# Fitting a helical minibinder to a winged helix-turn-helix protein

The surface this binder covers is mostly helical. It runs from a polar patch, past short strands and loops, to a long helix where alanines and leucines lie among charged side chains. It belongs to a winged helix-turn-helix domain-containing protein from Thermaceae.

Target sequence: MGNFRYIELSSEEDERLRAIEQSPHMNKKVRLRSQMVRLSHQRWEMSRIAAYVGCHVRTVGAALKAWTSRKFEGLADRPQKGNRRKLHAEALQFMQDKLAEDRCWNARQLTEAIALELGLQVDEESVRRNLRQLGYTWKRDRYIVAGQPDPQLRQQAEAALETLKRGRSRVGST

Starting binder: SDALLRERAEILDMQDYARRVFRRLIARAGGERRRELRRLKSAVMAILREEYAEVVRAIARERAAQ

Structure prediction before any mutation:
Amino acid sequence: MGNFRYIELSSEEDERLRAIEQSPHMNKKVRLRSQMVRLSHQRWEMSRIAAYVGCHVRTVGAALKAWTSRKFEGLADRPQKGNRRKLHAEALQFMQDKLAEDRCWNARQLTEAIALELGLQVDEESVRRNLRQLGYTWKRDRYIVAGQPDPQLRQQAEAALETLKRGRSRVGST
Amino acid sequence: SDALLRERAEILDMQDYARRVFRRLIARAGGERRRELRRLKSAVMAILREEYAEVVRAIARERAAQ
């Protein structure tokens, strides 16, 4: 049996993991796993890492193995079986919050942000599908609000929305 | 504020509700009526998206003022 092998990081990987570790908006488990990977890179043995972060050595070993296999994607949890087909409401809210920011996001960037900030691995195609269902249209560098509706269609949509709001309130009350 | 957070959550719920209602109406419609309902759905969802973005920007302004 050879010597225990430590994680080796490129300068770019180390700097990215450091930024993740130091960012309070990133998922707690993702930040903790980033720290584990960086400590291994600094030649800490798994038992020392486990003692420092306050977890079982098995947890550290799993995190290092996940990094070796999947790198940054390995920092996030896979979806649980009970939730495999449905994108979480939290993820839907998160995506809409990001898209309201004054910058451009593509589906790959949103998928990665969900992994790192929410700690959830989601399928990029699921991201695309859900954004289409929410009425977003992708262009090269910006979103386009679905057409300038003619005034009559807009008026009809406002009336329909009012009717929908009344219907939802009755159902929610009962 | 709590009011803005509640409004954000309400808009998400409204989007889901509207999608369900339009799916049912479109499934029962045919021909020109189906096309009209799809256009109407798109316009309704666009309004909700605009409202959501405004609430998100209002929350951001609130945070910047603190």
């Amino acid at each position: 049996m050879g010597n225990f092998r430590y994680i080796e990081l490129s300068s770019e990987e180390d700097e990215r993991l450091r930024a993740i570790e130091q960012s309070p908006h990133m998922n707690k488990k993702v930040r903790l796993r980033s720290q584990m990977v960086r400590l291994s890179h600094q030649r800490w043995e798994m038992s020392r890492i486990a003692a420092y972060v306050g977890c079982h050595v098995r947890t550290v070993g799993a995190a290092l193995k996940a990094w070796t296999s999947r790198k940054f994607e390995g920092l996030a949890d896979r979806p649980q079986k009970g939730n495999r087909r449905k994108l979480h409401a939290e993820a839907l809210q998160f995506m809409q919050d990001k898209l309201a920011e004054d910058r451009c996001w593509n589906a790959r960037q949103l998928t990665e942000a969900i992994a790192l900030e929410l700690g959830l691995q989601v399928d990029e195609e699921s991201v695309r599908r859900n954004l289409r269902q929410l009425g977003y249209t992708w262009k090269r560098d910006r979103y386009i609000v679905a057409g300038q509706p003619d005034p009559q269609l807009r008026q009809q949509a406002e009336a329909a929305l009012e009717t929908l709001k009344r219907g939802r309130s009755r159902v929610g009350s009962t | 504020s709590d009011a803005l957070l509640r409004e954000r959550a309400e808009i998400l719920d409204m989007q889901d509700y509207a999608r369900r209602v339009f799916r049912r109406l479109i499934a029962r419609a045919g021909g020109e009526r189906r096309r009209e309902l799809r256009r109407l759905k798109s316009a309704v969802m666009a309004i909700l998206r605009e409202e959501y973005a405004e609430v998100v920007r209002a929350i951001a302004r609130e945070r910047a003022a603190q």

The binder has 66 residues and meets the target with two helices. Every target residue named here is numbered 93 or higher. Each mutant is built on the running best and compared with it. All structures and outcomes come from computation, with nothing measured at the bench.

## Along the target's long helix

The first mutant, R19T, F22Y and E51Y, ranks about the same as the start. Binder Tyr51 settles against target Leu161, which the glutamate only grazed, but Tyr22 stays peripheral and Thr19 loses a faint contact with target Gln133 and Leu134. The start remains the running best.

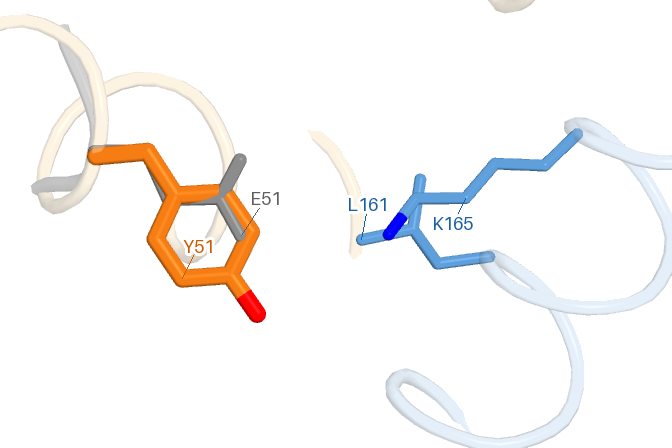
E51Y beside target Leu161 and Lys165, with the old side chain gray, the new one orange and target residues blue. Each close-up shows one of several predicted models, with close polar atoms joined by dashes; some don't hold up in repeat predictions, and the text doesn't count them.

R39K, A43W and M45Y together underperform in silico. Binder Ala43 rests against target Leu153, while the other two positions make only glancing contact. Tryptophan may be too bulky for the alanine's place, though the mutant cannot be positioned reliably enough to tell.

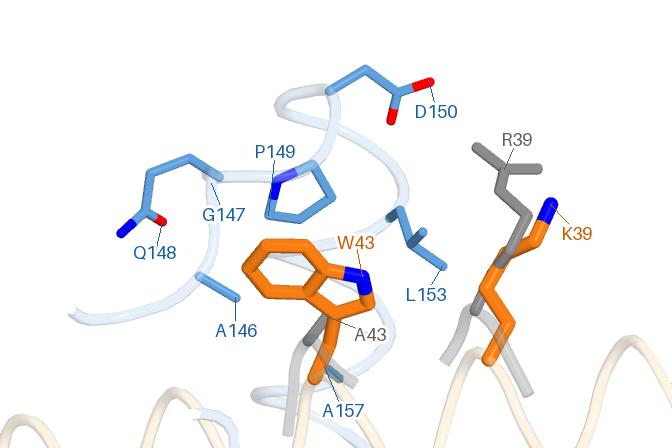
A43W and R39K near target Pro149, Asp150 and Leu153.

With R8Q, L12E and Y17Q, the design is predicted to bind worse. The substitutions remove an arginine paired with target Asp97, a leucine against Gln93 and a ring lying across Leu164 and Arg168. Any of these losses could matter, and the new binding geometry is uncertain.

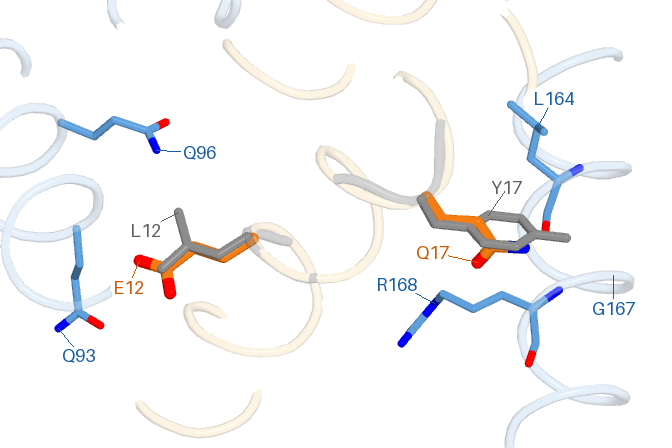
Y17Q and L12E laid onto the earlier pose, near target Gln93, Leu164 and Arg168.

Combining L12N, M14F and V44F ranks far worse. Binder Val44 faces target Ala157, and flexible Met14 lies among Leu161, Leu164, Lys165 and Arg168. Rigid rings might crowd these sites, but no dependable model of the complex emerges to show it.

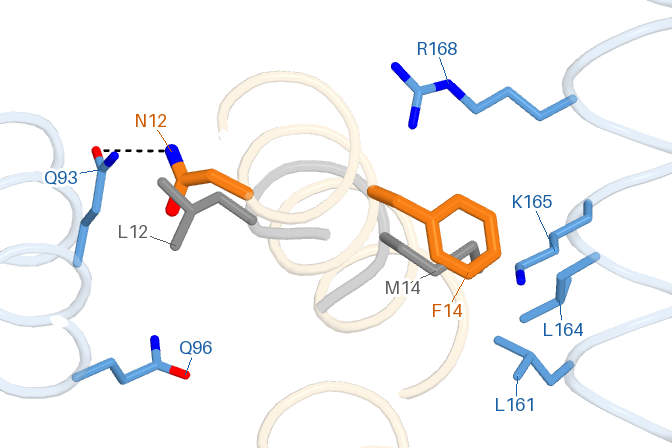
M14F and L12N with target Gln93, Leu161, Leu164 and Arg168.

## Around the strands and loops

The mutant carrying D13E, A46Y and R49L is expected to enhance affinity. Binder Tyr46 spreads over target Val145, Gly147, Gln148 and Pro149, a stretch that alanine hardly reached. Leu49 gives up arginine's backbone hydrogen bond and nestles against target Gly135, Tyr136 and Val145, while the longer Glu13 forms a salt bridge with Arg168. Each could contribute, and all three enter the running best.

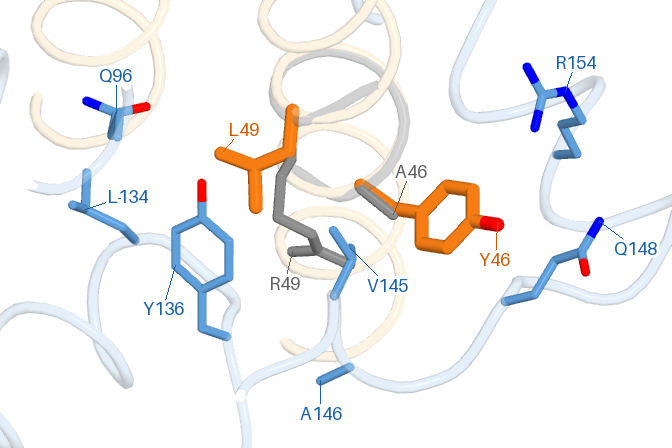
R49L and A46Y beside target Tyr136, Val145 and Gln148.

E10Y, F22M and A43Y give a design that is inferior by the score. Binder Tyr43 adds contact with target Ala157, but Tyr10 cannot keep glutamate's salt bridge to Arg168, and Met22 makes no lasting contact. The lost charge pair may outweigh the added packing.

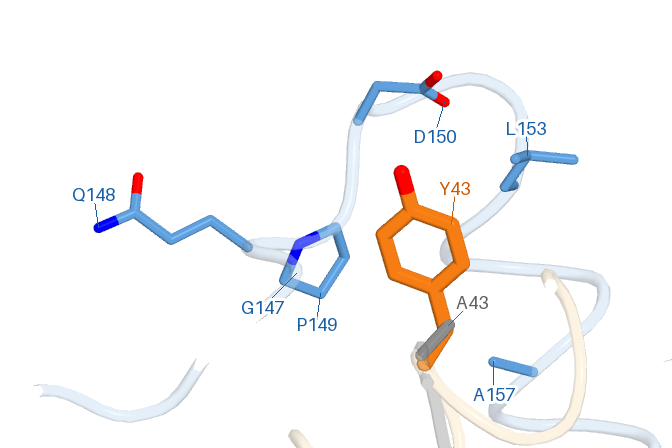
A43Y among target Pro149, Leu153 and Ala157.

Y17K, Y46Q and L49R are expected to reduce affinity sharply. All three new side chains hydrogen-bond to the target's backbone, yet the binder loses the rings that covered the Pro149 loop and the Leu164 region. Hydrogen bonds that compete with water are probably poor compensation for that broad contact.

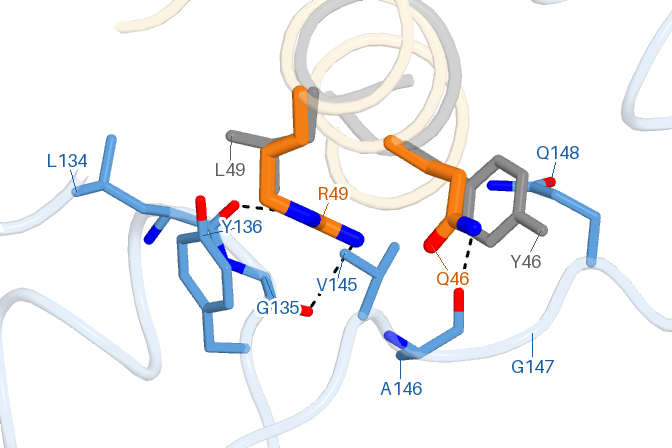
L49R and Y46Q with target Leu134, Gly135, Val145 and Ala146.

A mutant with R39F, Y46E and R57V ranks far worse. Binder Glu46 has no stable hold on the loop that tyrosine covered, and Leu49 loses target Gly135 and Tyr136. Phe39 and Val57 offer little in return. A carboxylate seems ill suited to this largely uncharged stretch.

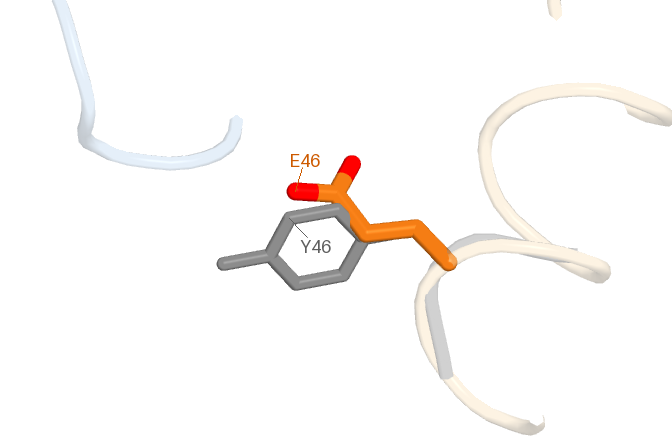
Y46E, with the old binder laid onto the new pose and no target residue near enough to draw.

## The basic end of the helix and the polar patch

With E7R, M14D and M45I, the design is predicted to bind far better. Binder Asp14 gives up methionine's contact with target Leu164, stays against Lys165 and forms a salt bridge with Arg168, as Glu10 loses its own. Elsewhere, binder Arg19 gains a hydrogen bond to the backbone of target Leu134.

Arg7 makes no consistent contact and Ile45 only brushes the target, so an acid beside two basic residues is a plausible explanation, although it is not tested alone. All three substitutions are carried forward.

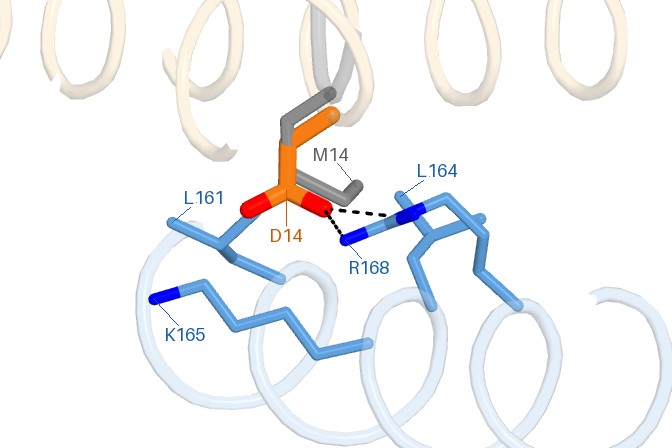
M14D beside target Leu164, Lys165 and Arg168.

E13W, Y52L and V56M underperform badly in silico. Binder Trp13 lies against target Arg168 without pairing with its charge, and Leu52 loses tyrosine's packing and hydrogen bond at Asp97. Met56 keeps valine's partners, which points toward the other two substitutions.

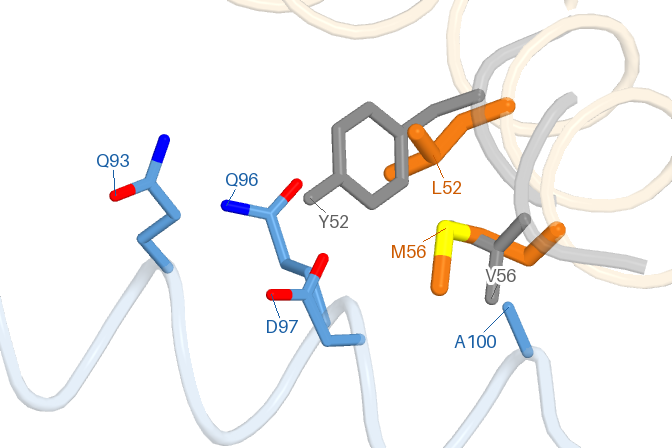
Y52L and V56M facing target Gln96, Asp97 and Ala100.

The combination of R19A, L48F and R57L is far inferior by the score. Alanine cannot supply Arg19's hydrogen bond to target Leu134, and phenylalanine may fit poorly where Leu48 met target Leu161. The mutant's placement is too uncertain to check either idea.

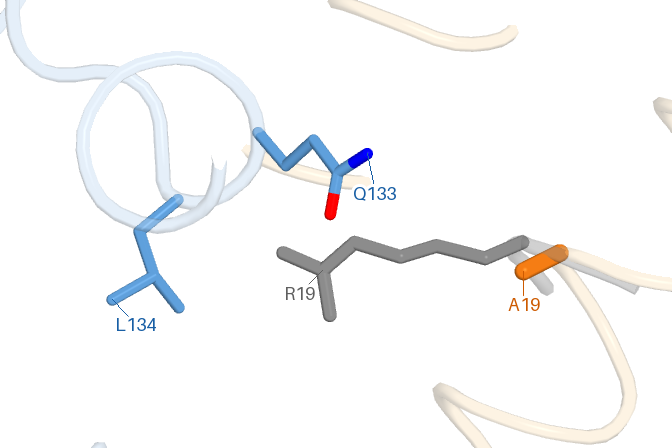
R19A near target Gln133 and Leu134.

L40F, L49M and Y52F rank far worse. Binder Phe52 still lies against target Gln96 and Asp97 but lacks the hydroxyl that bonded to Asp97. Met49 exchanges target Gly135 for Leu134, and Phe40 adds Leu153. The missing hydroxyl may be costly, though altered packing could matter too.

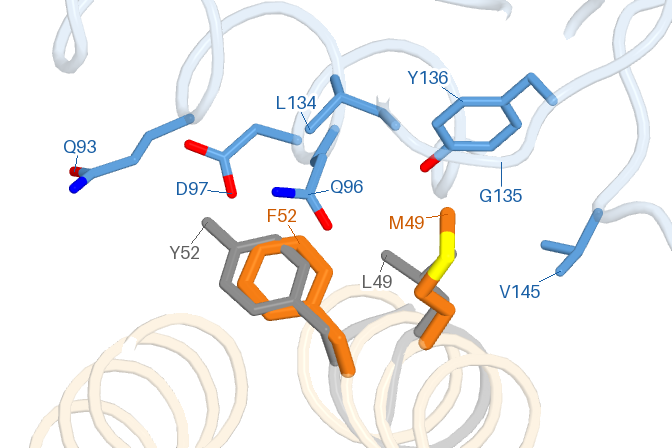
L49M and Y52F with target Gln96, Asp97, Tyr136 and Val145.

## Across both binder helices

R19F, I47L and L49I are expected to reduce affinity greatly. Binder Phe19 still touches target Leu134 but cannot hydrogen-bond to it, and Ile49, branched closer to the backbone than leucine, loses Gly135. Leu47 gains target Leu161, apparently too little to compensate.

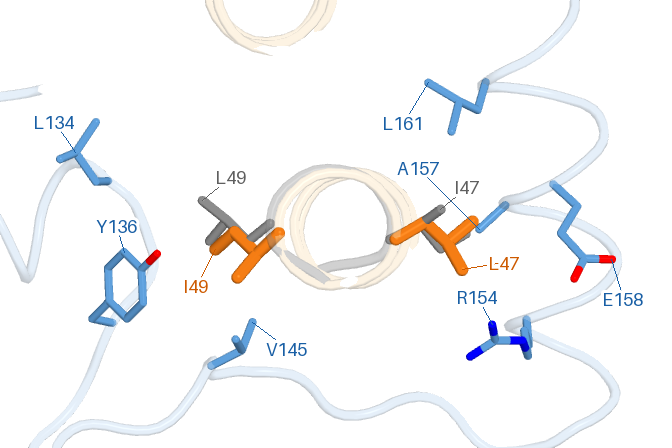
I47L and L49I near target Tyr136, Val145, Ala157 and Leu161.

The mutant with E13I, Q15M and E36R is predicted to bind worse. Nonpolar side chains remove both the salt bridge to target Arg168 and the hydrogen bond to Gln96. Binder position 36 stays off the interface, so those polar losses are the likelier cause.

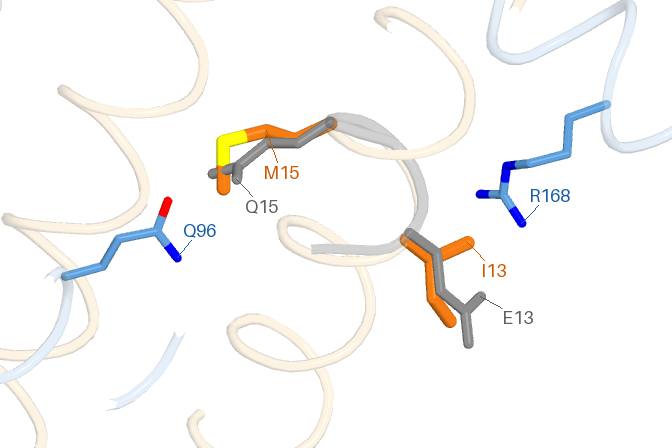
E13I and Q15M with target Arg168 and Gln96.

Together, E13G, E36R and L49R underperform by a wide margin in silico. Glycine has no side chain to pair with target Arg168. Binder Arg49 bonds to the backbone of target Leu134 but leaves Gly135 and Tyr136, while Arg19 and Gln15 lose their hydrogen bonds. The two arginines may be competing for one site.

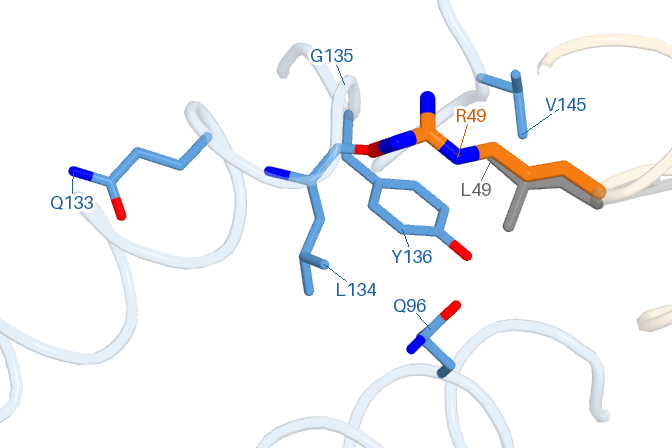
L49R among target Leu134, Gly135, Tyr136 and Val145.

R8K, Y46F and I47Q leave the ranking essentially unchanged, and the running best stays. Binder Phe46 covers the same target residues as tyrosine, suggesting that the ring matters more here than the hydroxyl. Lys8 pairs with target Asp97, possibly offsetting Gln47's move from Arg154, Ala157 and Glu158 to Leu161.

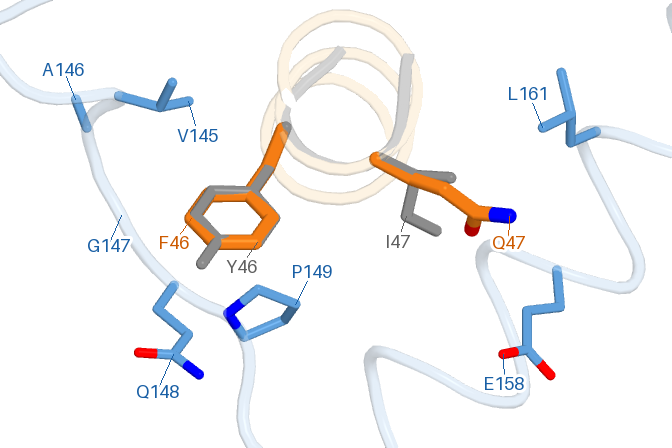
Y46F and I47Q beside target Val145, Pro149, Glu158 and Leu161.

With E10T, A43G and Y52E, the design ranks far worse. Binder Glu52 loses tyrosine's hydrogen bond and brings a negative charge near target Asp97, where repulsion is likely. Gly43 gives up alanine's snug contact with target Pro149 and Leu153, and glycine also tends to destabilize helices. Position 10 remains marginal.

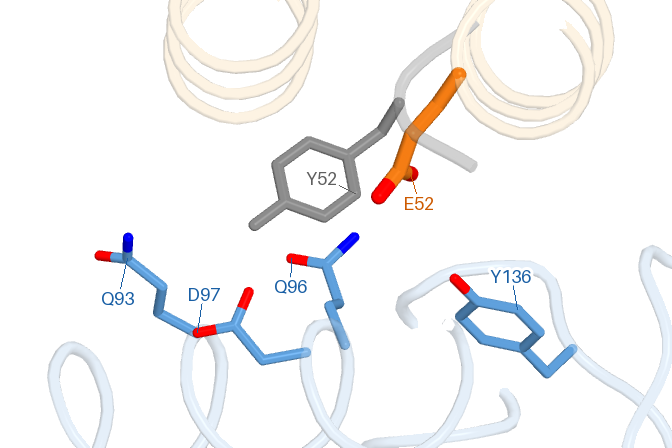
Y52E near target Gln96 and Asp97.

A18L, R19W and R57L are predicted to make binding much worse. Binder Leu18 reaches target Leu164, but Trp19 and Leu57 lose the arginines' contacts with Leu134 and Ala100. The binder also shifts on the target, perhaps to accommodate the added bulk.

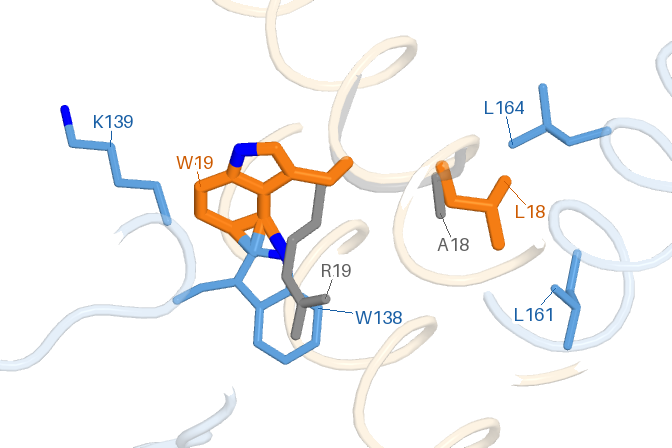
R19W and A18L, with the old binder laid onto the new pose, near target Trp138, Lys139, Leu161 and Leu164.

The mutant carrying D14K, Q15S and R19V is greatly inferior by the score. It puts a positive charge where binder Asp14 faced target Lys165 and Arg168, and replaces the side chains that bonded to Gln96 and Leu134. Repulsion and lost hydrogen bonds are reasonable suspects, but the modelled arrangement is unreliable.

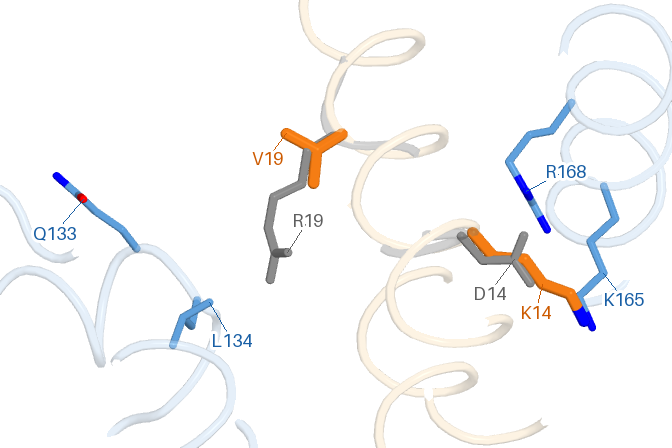
D14K and R19V laid onto the earlier pose, with target Leu134, Lys165 and Arg168.

## What this target wants from a binder

The best design overall carries E7R, D13E, M14D, M45I, A46Y and R49L. It ranks far better than the start, and its interface is predicted with confidence.

Final binder: SDALLRRRAEILEDQDYARRVFRRLIARAGGERRRELRRLKSAVIYILLEEYAEVVRAIARERAAQ

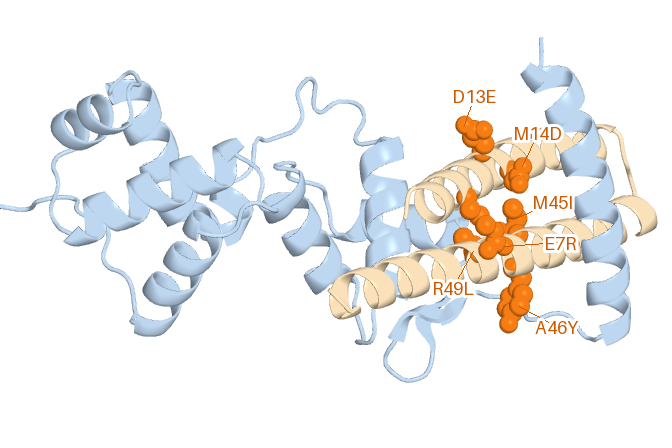
The final complex, with the target pale blue, the binder pale orange and side chains that differ from the start as orange spheres.

Because substitutions always come in groups, preferences at single positions are inferences. The predictions favor acids at binder positions 13 and 14, facing target Arg168. They favor an aromatic ring at 46 over the stretch from Val145 to Pro149, and leucine at 49 against Gly135, Tyr136 and Val145. Binder Gln15, Arg19 and Tyr52 supply hydrogen bonds to target Gln96, the Leu134 backbone and Asp97, respectively. Along the target's long helix, binder Tyr17, Val21, Leu40, Ala43, Val44, Ile47 and Leu48 provide a mostly nonpolar face.

The predictions disfavor mutants that put large rings at binder positions 43, 44 or 48, replace the ring at 46 with glutamine or glutamate, or set like charges opposite target Asp97 or Arg168. They also argue against trading the established salt bridges and hydrogen bonds of this interface for extra nonpolar bulk.